Engineer: The target is a toxin from Rhodopseudomonas, possibly a single domain of it: MARKFRLSEQAEADLNSIWRYIASADVRAANGQIDRLTEAMDLLAEAPLAGRARPEFGAQLRSFFLRGYTIFYVVTPGGIEIARVLHERMDIDPADFS

The starting antibody Fv is: VH: QVQLQESGPGLVKPSETLSLTCTVSGGSISSGSYFWGWIRQPPGKGLEWIGSIHYSGSTLYNPSLKSRVTISVDTSKNQFSLKMNSMTAADTAVYYCARNYFTLSGSRRLTRENYVDYWGQGTLVTVSS VL: QSALTQPPSVSGAPGQRVAISCTGSSANIGAGNGVHWYQQLPRTAPKLLIYGNNKRPSGVPDRFSGSQSGTSASLVITGLQPEDEADYFCQSLDSNGYTFVFGTGTKVTVL

Structure prediction before any mutation:
């Protein structure tokens, strides 16, 4: 079975917010950014240790930076679960992951 | 509840420009969640998307029509408009204005959802000598 | 813009089940684009019937249901009623992620 990513509810909401923010100026750019993020999530599901360990935010939490956004995820038996997708300019708080 | 109403001439001569306006009531055109679109239907035929506009002025056009279509928005009047140049008999259709909603959904596989949640009543435009 | 393929017509007696197929490709439905359905009663504007493959807006009876699998989608009407006689159109997005692609339309006739 291929390894897969799964979005948490919060990560799904994060991607919607990202899309709506970009799309108000350029829908093509918004679609492109979502595609790049989800392609990265597919790659991380196959190579879960490619991201940086982030124990300061959670014991099993890892992160991967792509084009102004950070993907936060945990490794699961079937792949990964995406916890958050946050813009590089946002303050990051351990509560963002509870 | 949001309502959309098309207005404009019902008859256009070949080679001339169609101008239609959609007036939005019961809601604001300046809502950041929506695009405002034009869709047409030749008599007895299917639907064709013409284009959409965000209240910020950002536009999307059907690539097959892009060269002769301009969509604009007037937020002070709560209206958006369609201009289509070089009309021919093939452009005879009912023209609808529309409100489009877009969202992403799904936890394993993201699905792009972009659909019309409110349609105008439609206005028949005939292109005839 | 390519169209999604629907049967030109389907029919059923009151109370019966009818299904309308919507056939696309890997470029549209299969590219992660949702499928939506519109009902167009005679001489009226279309109305949203199903969105996001299988979701019903408020006010749409539960005898209307949608599904999507692979590159195709289906609208099912159970308990067919005379007022369901209409044209039905599916809609998705093209491969560019923003152009609406409509189905060819299906006329439902109630016998």
């Amino acid at each position: 079975m291929a390894r897969k990513f799964r979005l948490s509810e919060q990560a799904e909401a994060d991607l919607n917010s990202i899309w709506r923010y970009i799309a108000s100026a350029d829908v093509r750019a918004a679609n492109g950014q979502i595609d790049r993020l989800t392609e990265a999530m597919d790659l991380l599901a196959e190579a879960p240790l490619a991201g940086r360990a982030r124990p300061e935010f959670g014991a099993q939490l890892r992160s991967f930076f792509l084009r102004g956004y950070t993907i936060f995820y945990v490794v699961t038996p079937g792949g990964i679960e995406i916890a958050r997708v946050l813009h590089e300019r946002m303050d990051i708080d351990p509560a963002d992951f509870s | 509840q949001v309502q959309l109403q098309e207005s404009g001439p019902g008859l256009v001569k070949p080679s001339e420009t169609l101008s239609l306006t959609c007036t939005v009531s019961g809601g604001s055109i300046s809502s950041g969640s929506y695009f405002w679109g034009w869709i047409r239907q030749p008599p007895g035929k299917g639907l064709e998307w013409i284009g959409s506009i965000h209240y910020s002025g950002s536009t999307l056009y059907n690539p097959s029509l892009k060269s002769r279509v301009t969509i604009s928005v007037d937020t002070s009047k709560n209206q958006f408009s369609l201009k289509m140049n070089s009309m021919t008999a093939a452009d005879t259709a009912v023209y609808y204005c529309a409100r489009n909603y877009f969202t992403l959904s799904g936890s394993r596989r993201l699905t792009r959802e972009n659909y019309v949640d409110y349609w105008g009543q439609g206005t028949l435009v005939t292109v005839s000598s | 813009q390519s169209a999604l393929t629907q049967p030109p017509s389907v029919s059923g007696a009151p109370g019966q089940r009818v299904a309308i197929s919507c056939t696309g490709s890997s470029a549209n439905i299969g590219a992660g684009n949702g499928v939506h359905w519109y009902q167009q009663l005679p001489r009226t504007a279309p109305k949203l019937l199903i969105y996001g493959n299988n979701k019903r807006p408020s006010g749409v009876p539960d005898r209307f249901s949608g599904s999507q699998s692979g590159t195709s989608a289906s609208l099912v009407i159970t308990g067919l009623q005379p007022e369901d006689e209409a044209d039905y159109f599916c809609q998705s997005l093209d491969s560019n992620g923003y152009t609406f692609v409509f189905g060819t339309g299906t006329k439902v006739t109630v016998l």

Analyst: All structures and binding outcomes here come from computation rather than measurement.

Engineer: Numbering sequentially along each chain, the first step is heavy S56Y/G106L/R108G. Say whether it raises binding.

Analyst: It doesn't; predicted binding falls. In the starting design, our reference, heavy Ser56 in CDR-H2 hydrogen-bonds to the target's Ser24 backbone. In CDR-H3, heavy Gly106 bonds through its backbone to target Glu12, and heavy Arg108 lies near the like-charged target Arg6. The variant has no reliable placement, so no single replacement can be blamed.

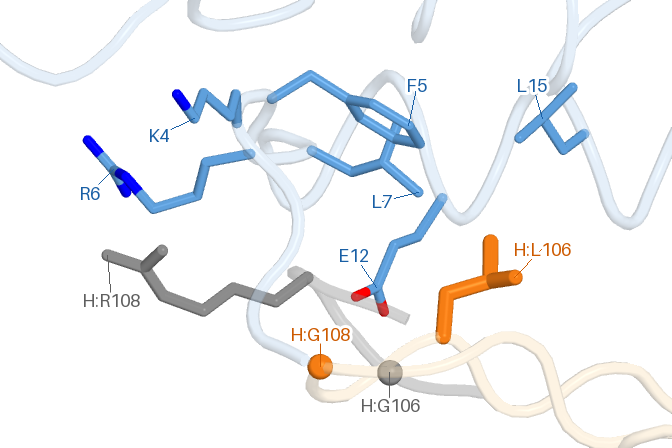
Heavy G106L/R108G near target Arg6, Leu7 and Glu12, with old side chains gray, new ones orange and target residues blue. In every panel, a dashed line is a polar contact in that particular model; only those that persist from model to model count as bonds in the text.

Engineer: How does heavy L110Y affect the bound state?

Analyst: It is predicted to destabilise it. Heavy Leu110 in CDR-H3 packs against Leu7 on a target strand. Tyrosine leaves the pose uncertain, perhaps because its larger, polar-tipped ring fits that nonpolar spot poorly.

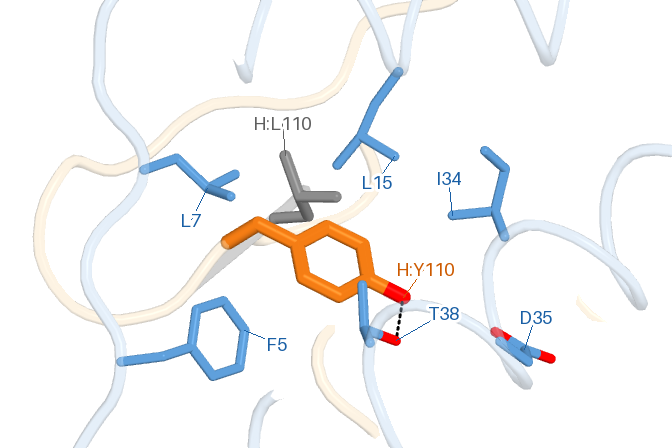
Heavy L110Y near target Leu7, Ile34 and Thr38.

Engineer: Does heavy F35Y/L110Y with light Y98R make a weaker binder?

Analyst: Yes, weaker in the prediction. Heavy Phe35 in CDR-H1 rests on target Trp19 and Val27, while light Tyr98 in CDR-L3 packs against and hydrogen-bonds to target Arg28. An arginine there could repel it, but no dependable pose emerges, and heavy L110Y is already unfavorable alone.

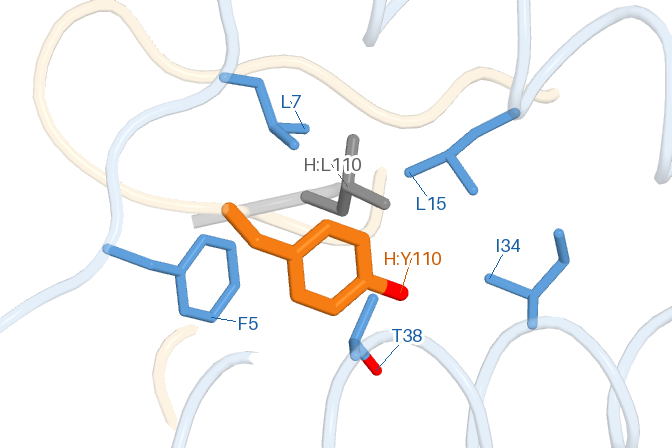
Heavy L110Y beside target Phe5, Leu7 and Leu15.

Engineer: Say whether heavy L60G/R108N/R112H improves binding.

Analyst: It doesn't; modelled binding drops. Heavy Leu60 in CDR-H2 covers target Val27, and heavy Arg112 in CDR-H3 forms a salt bridge with target Asp35. The new pose is unresolved. Shorter, mostly neutral histidine would struggle to keep that bridge, though it is not tested alone.

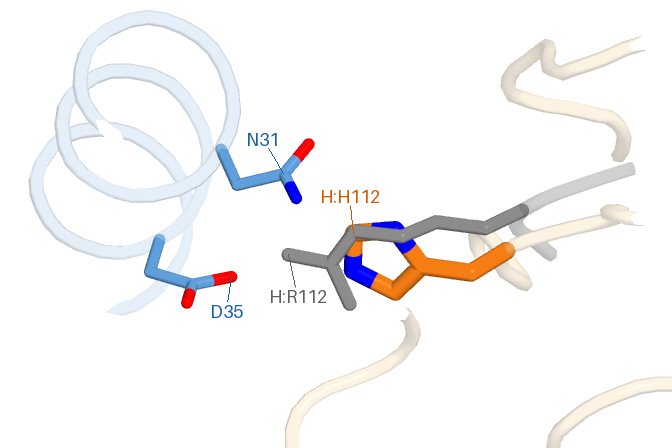
Heavy R112H near target Asn31 and Asp35.

Engineer: What is the impact of heavy F35L/Y101M/F102L on the complex?

Analyst: The computed complex is destabilised. Both phenylalanines pack on target Trp19, and heavy Tyr101 in CDR-H3 hydrogen-bonds to target Arg20. With all three rings gone, the antibody finds no clear position. The tryptophan may prefer broad aromatic partners.

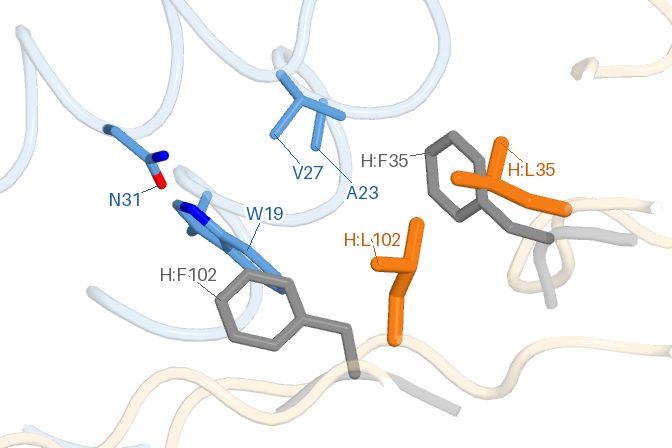
Heavy F35L/F102L near target Trp19 and Val27.

Engineer: Is the binder weaker with heavy F102I/L110R and light Y98F?

Analyst: Yes, it is expected to be. This takes a ring away from target Trp19, puts a charge where leucine meets target Leu7, and removes the hydroxyl facing target Arg28. Any could matter, and the pose is too doubtful to separate them.

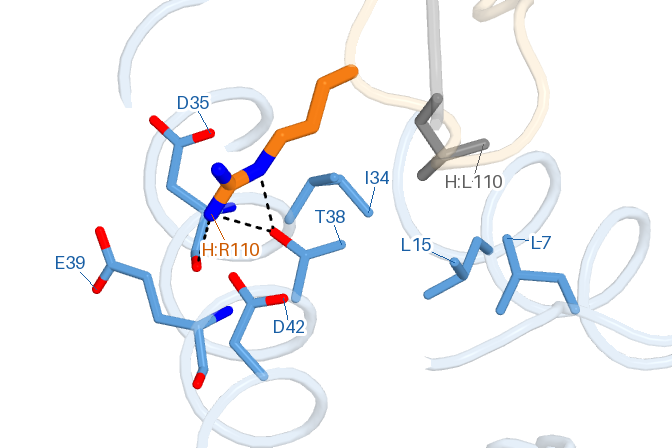
Heavy L110R near target Leu7, Asp35 and Thr38.

Engineer: Say whether heavy Y101A/T103R/S107F, all in CDR-H3, raises binding.

Analyst: It doesn't; predicted binding is about flat. Heavy Ala101 gives up the hydrogen bond to target Arg20. Heavy Thr103 bonds to target Asn16, whereas arginine only grazes Asn16, Trp19 and Arg20. Heavy Phe107 keeps serine's bond to target Leu7, plausibly because it runs between backbones. The lost bonds seem dispensable, unless effects cancel.

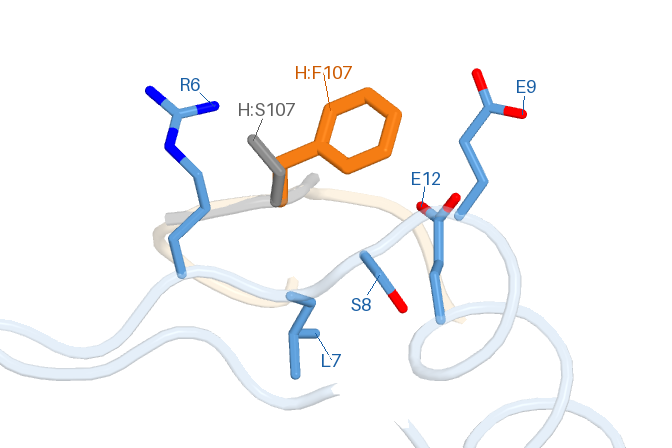
Heavy S107F near target Arg6, Leu7 and Ser8.

Engineer: How would you characterise the effect of light Y98T on the bound state?

Analyst: Its modelled stability is essentially unaltered. Threonine leaves target Arg28 and packs on Trp19 and Val27 instead. The backbone bond to target Asn31 passes from light Gly97 to light Asn96, and heavy Tyr101 loses its bond to target Arg20. The exchanges appear to balance, and we keep the starting reference.

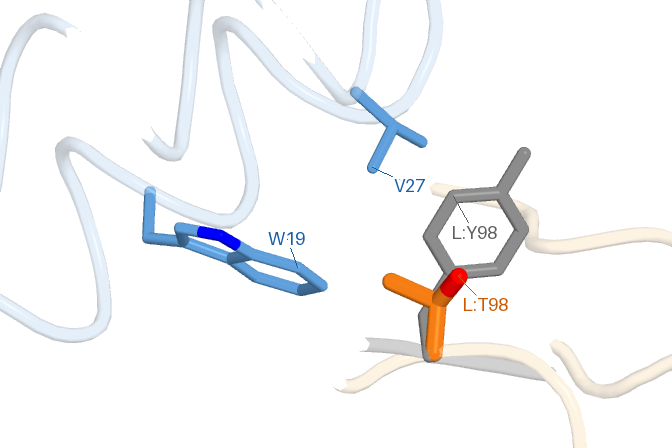
Light Y98T near target Trp19 and Val27, with the old binder overlaid on the new pose.

Engineer: Does heavy R108Q make a weaker binder?

Analyst: No, a stronger one by prediction, and it becomes the reference. Arginine holds a positive charge near target Arg6, while neutral glutamine just brushes Phe5 and Arg6. Relief of repulsion probably explains the gain, which comes even though heavy Leu104 loses its packing on target Trp19. The earlier glycine and asparagine also remove this charge, but their accompanying replacements may mask any benefit.

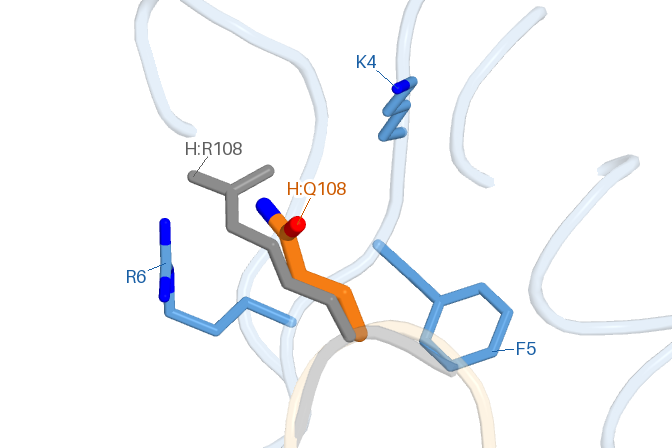
Heavy R108Q near target Lys4, Phe5 and Arg6.

Engineer: Say whether adding light G97N strengthens binding.

Analyst: It does in the prediction, giving a new reference. Light Gly97 by now has only a faint contact with target Asn31, and asparagine makes no lasting contact, so any benefit looks indirect. Heavy His54 gains packing on target Ala23 and Val27, and heavy Ser56 moves its bond from the target's Ser24 backbone to that of Ala23. Heavy Leu60 leaves target Val27, and heavy Lys66 in the framework draws away from the like-charged target Arg28.

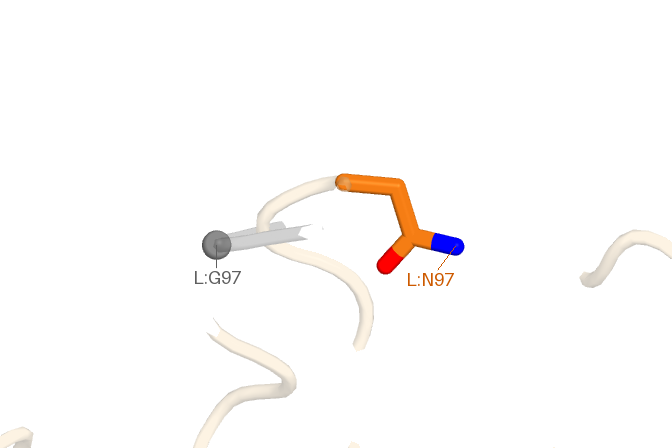
Light G97N, with the old binder overlaid on the new pose and no target residue close enough to draw.

Engineer: What does heavy F102R/G106T/R112I do to the bound state?

Analyst: It greatly destabilises the modelled complex, leaving no trustworthy pose. The ring on target Trp19 and the salt bridge to target Asp35 both go. Heavy Gly106, whose backbone now bonds to target Leu7 and Glu12, also gains a branched side chain that could hinder that close approach.

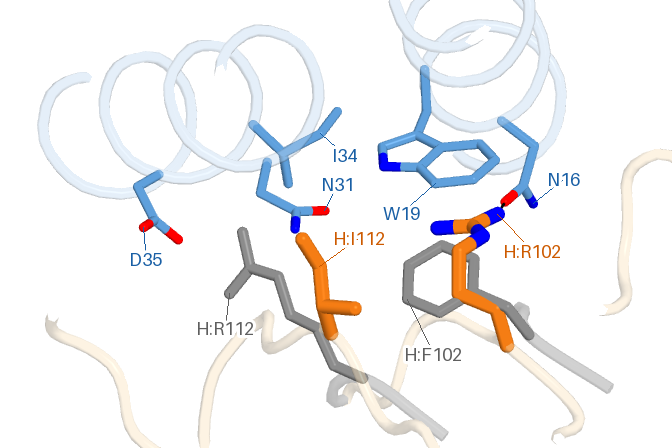
Heavy F102R/R112I near target Trp19 and Asp35.

Engineer: Does heavy L104H weaken the binder?

Analyst: Yes, it is predicted to be far weaker. Heavy Leu104 in CDR-H3 nestles against Leu15, Asn16 and Ile34 on the target's helices, with a backbone bond to Asn16. With histidine the pose cannot be pinned down. A flat, polar ring probably suits this largely nonpolar pocket badly.

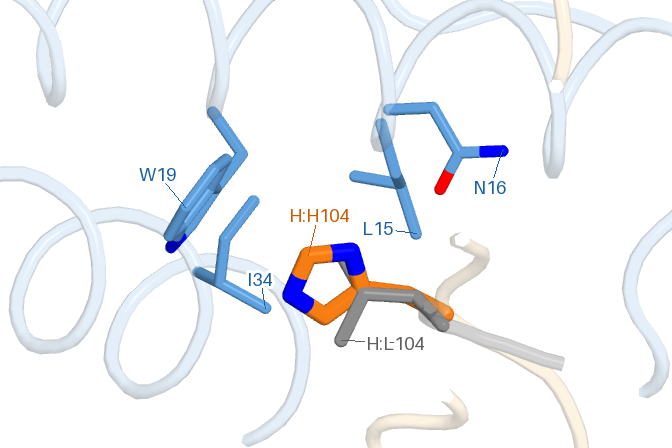
Heavy L104H among target Leu15, Asn16, Trp19 and Ile34.

Engineer: Say whether heavy H54M/S58L/R112H raises binding.

Analyst: It doesn't; computed binding falls sharply. In CDR-H2, heavy His54 packs on target Ala23 and Val27, while heavy Ser58 touches that valine and hydrogen-bonds to its backbone. Leucine lacks the hydroxyl and may crowd the site, and the arginine paired with target Asp35 goes again. Without a credible pose, their shares are unknown.

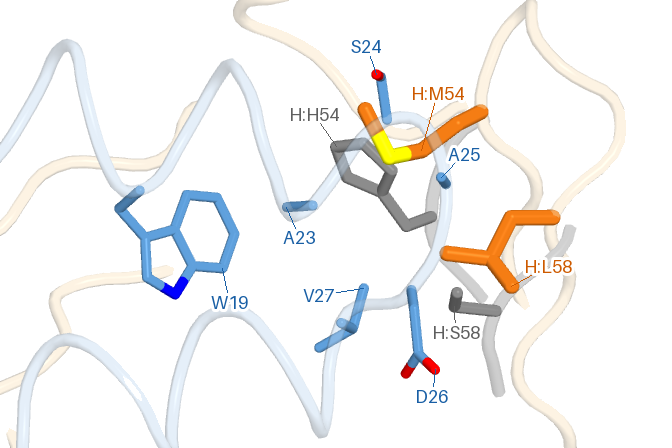
Heavy H54M/S58L near target Ala23, Ser24 and Val27.

Engineer: How does the complex respond to heavy F35P/L104F/S105G?

Analyst: It is strongly destabilised in the prediction, with no settled arrangement. Proline removes the ring against target Trp19 and Val27, and glycine removes heavy Ser105's hydrogen bond to target Glu12. Phenylalanine may also be too bulky for the pocket that heavy Leu104 fills.

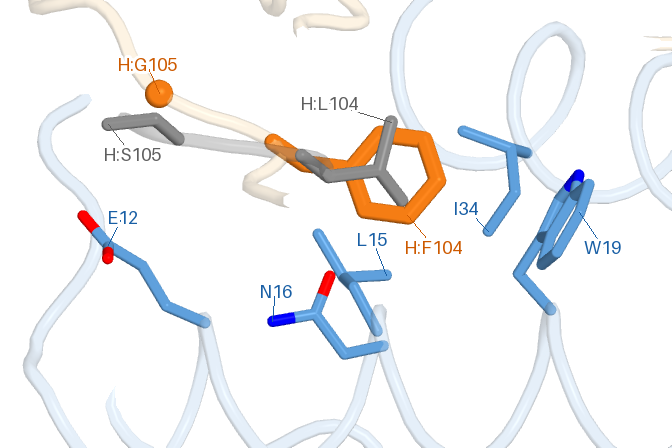
Heavy L104F/S105G near target Glu12, Leu15 and Ile34.

Engineer: Does heavy L104I make a weaker binder?

Analyst: Yes, the expected binding is weaker. Isoleucine keeps leucine's pocket contacts and backbone bond, and even adds target Trp19. However, heavy His54 loses its packing on target Ala23 and Val27, and heavy Ser56 its bond to target Ala23. Branching nearer the backbone may shift how the antibody sits, suggesting that shape matters here as well as hydrophobicity.

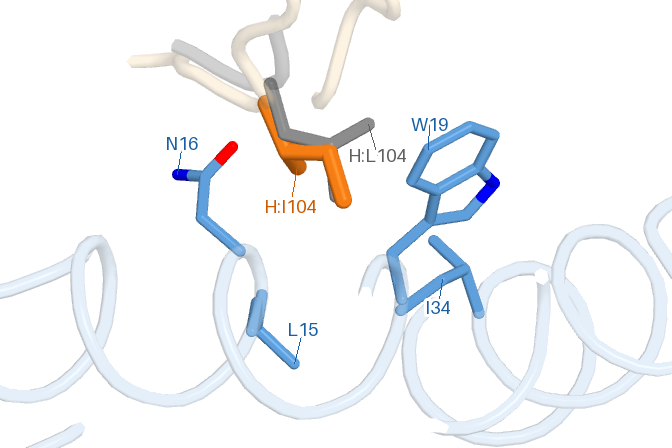
Heavy L104I among target Leu15, Asn16, Trp19 and Ile34.

Engineer: Say whether heavy S56R improves binding.

Analyst: It doesn't; it lowers predicted binding. Arginine keeps the packing on target Ser24 but loses serine's bond to the Ala23 backbone, which heavy Ser58 takes up while losing its packing on target Val27. Heavy His54 slips from target Ala23 and Val27 to Ser24, and heavy Lys66 again approaches target Arg28. Poorer packing and renewed repulsion could explain the drop.

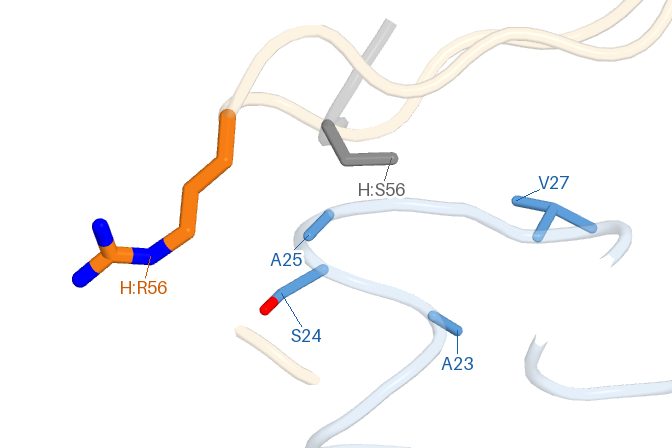
Heavy S56R near target Ala23, Ser24 and Val27.

Engineer: How would you characterise the impact of heavy S56R/S58G/T103W on the bound state?

Analyst: The modelled bound state is stabilised, and this becomes the reference. Where threonine only skims target Asn16, heavy Trp103 packs on Glu12 and Asn16 and hydrogen-bonds to Glu12. Its broad ring and NH group seem well suited to that helix face.

Heavy Gly58 trades serine's contacts with target Val27 for a backbone-to-backbone bond with Ser24, which heavy Arg56 also packs against. Heavy His54 again shifts to target Ser24, and heavy Phe35 gains target Ala23. Since heavy S56R is unfavorable alone, its companions probably supply the gain, but neither is isolated.

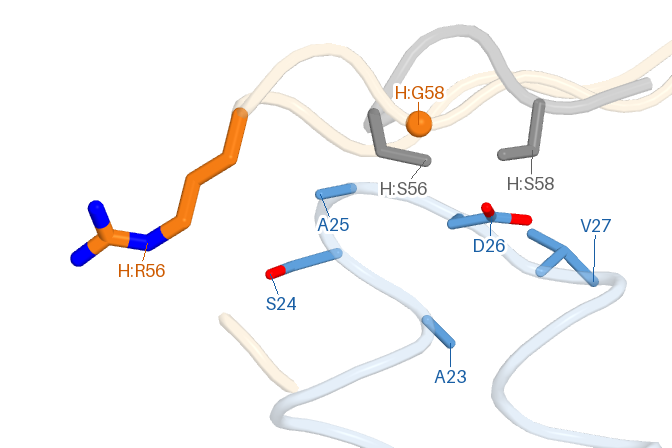
Heavy S56R/S58G near target Ala23, Ser24 and Val27.

Engineer: Does heavy H54F/R56S/L60Q make a weaker binder?

Analyst: No, a stronger one in the prediction, and it takes over as the reference. Histidine packs only on target Ser24, whereas heavy Phe54 spans Trp19, Ala23 and Val27, a nonpolar patch that should suit its ring. Restored heavy Ser56 regains the bond to target Ala23's backbone. Heavy Gln60 gives up leucine's packing on target Val27 and Arg28, and hardly reaches Asn31.

Elsewhere, heavy Ser33 bonds to target Arg20, heavy Leu104 regains target Trp19, and heavy Gly106 bonds to target Leu7. Heavy Phe35 loses target Ala23, and heavy Gly58 its backbone bond. The credit belongs to the three replacements jointly.

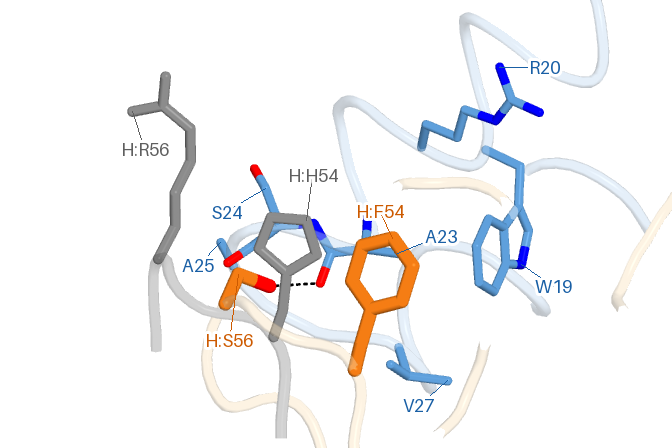
Heavy H54F/R56S near target Trp19, Ala23, Ser24 and Val27.

Engineer: Which design is best overall?

Analyst: That last one, carrying heavy H54F/S58G/L60Q/T103W/R108Q and light G97N. It is predicted to bind far better than the start, with a confidently modelled interface. Its sequence is: VH: QVQLQESGPGLVKPSETLSLTCTVSGGSISSGSYFWGWIRQPPGKGLEWIGSIFYSGGTQYNPSLKSRVTISVDTSKNQFSLKMNSMTAADTAVYYCARNYFWLSGSQRLTRENYVDYWGQGTLVTVSS VL: QSALTQPPSVSGAPGQRVAISCTGSSANIGAGNGVHWYQQLPRTAPKLLIYGNNKRPSGVPDRFSGSQSGTSASLVITGLQPEDEADYFCQSLDSNNYTFVFGTGTKVTVL

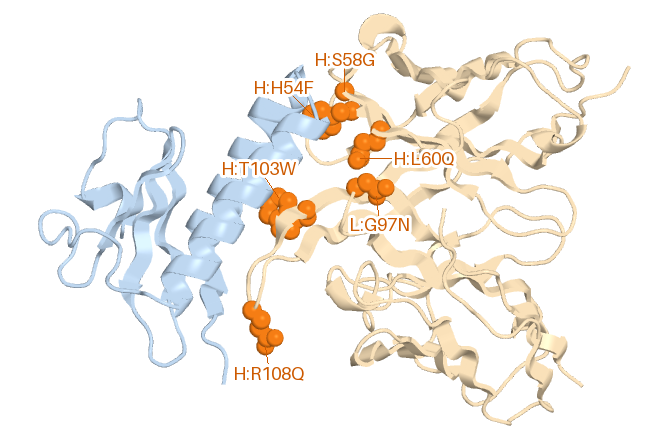
The whole final complex, with the target pale blue, the binder pale orange and side chains that differ from the start as orange spheres.

Engineer: What does this target want from a binder?

Analyst: The predictions favor aromatic rings around target Trp19, supplied by heavy Phe35, Phe54 and Phe102, with the first two also covering target Val27. They favor leucine at heavy 104, in the pocket lined by target Leu15, Trp19 and Ile34. Leucine also stays at heavy 110, which ends up against target Thr38.

Around that core, the best model places heavy Trp103 along target Glu12 and Asn16, and pairs target Asp35 with heavy Arg112 and light Tyr98. Small residues make close hydrogen bonds: heavy Gly32 and Ser33 to target Arg20, heavy Ser56 to target Ala23, and heavy Gly106 to target Leu7 and Glu12. Neutral glutamine is preferred at heavy 108, and asparagine at light 97 seems to help indirectly.

The predictions argue against positive charge beside target Arg6, rings or altered branching at heavy 104, tyrosine at heavy 110, and arginine alone at heavy 56. They also discourage replacing heavy Phe35, Phe102, Gly106 or Arg112, though that evidence comes only from combined replacements.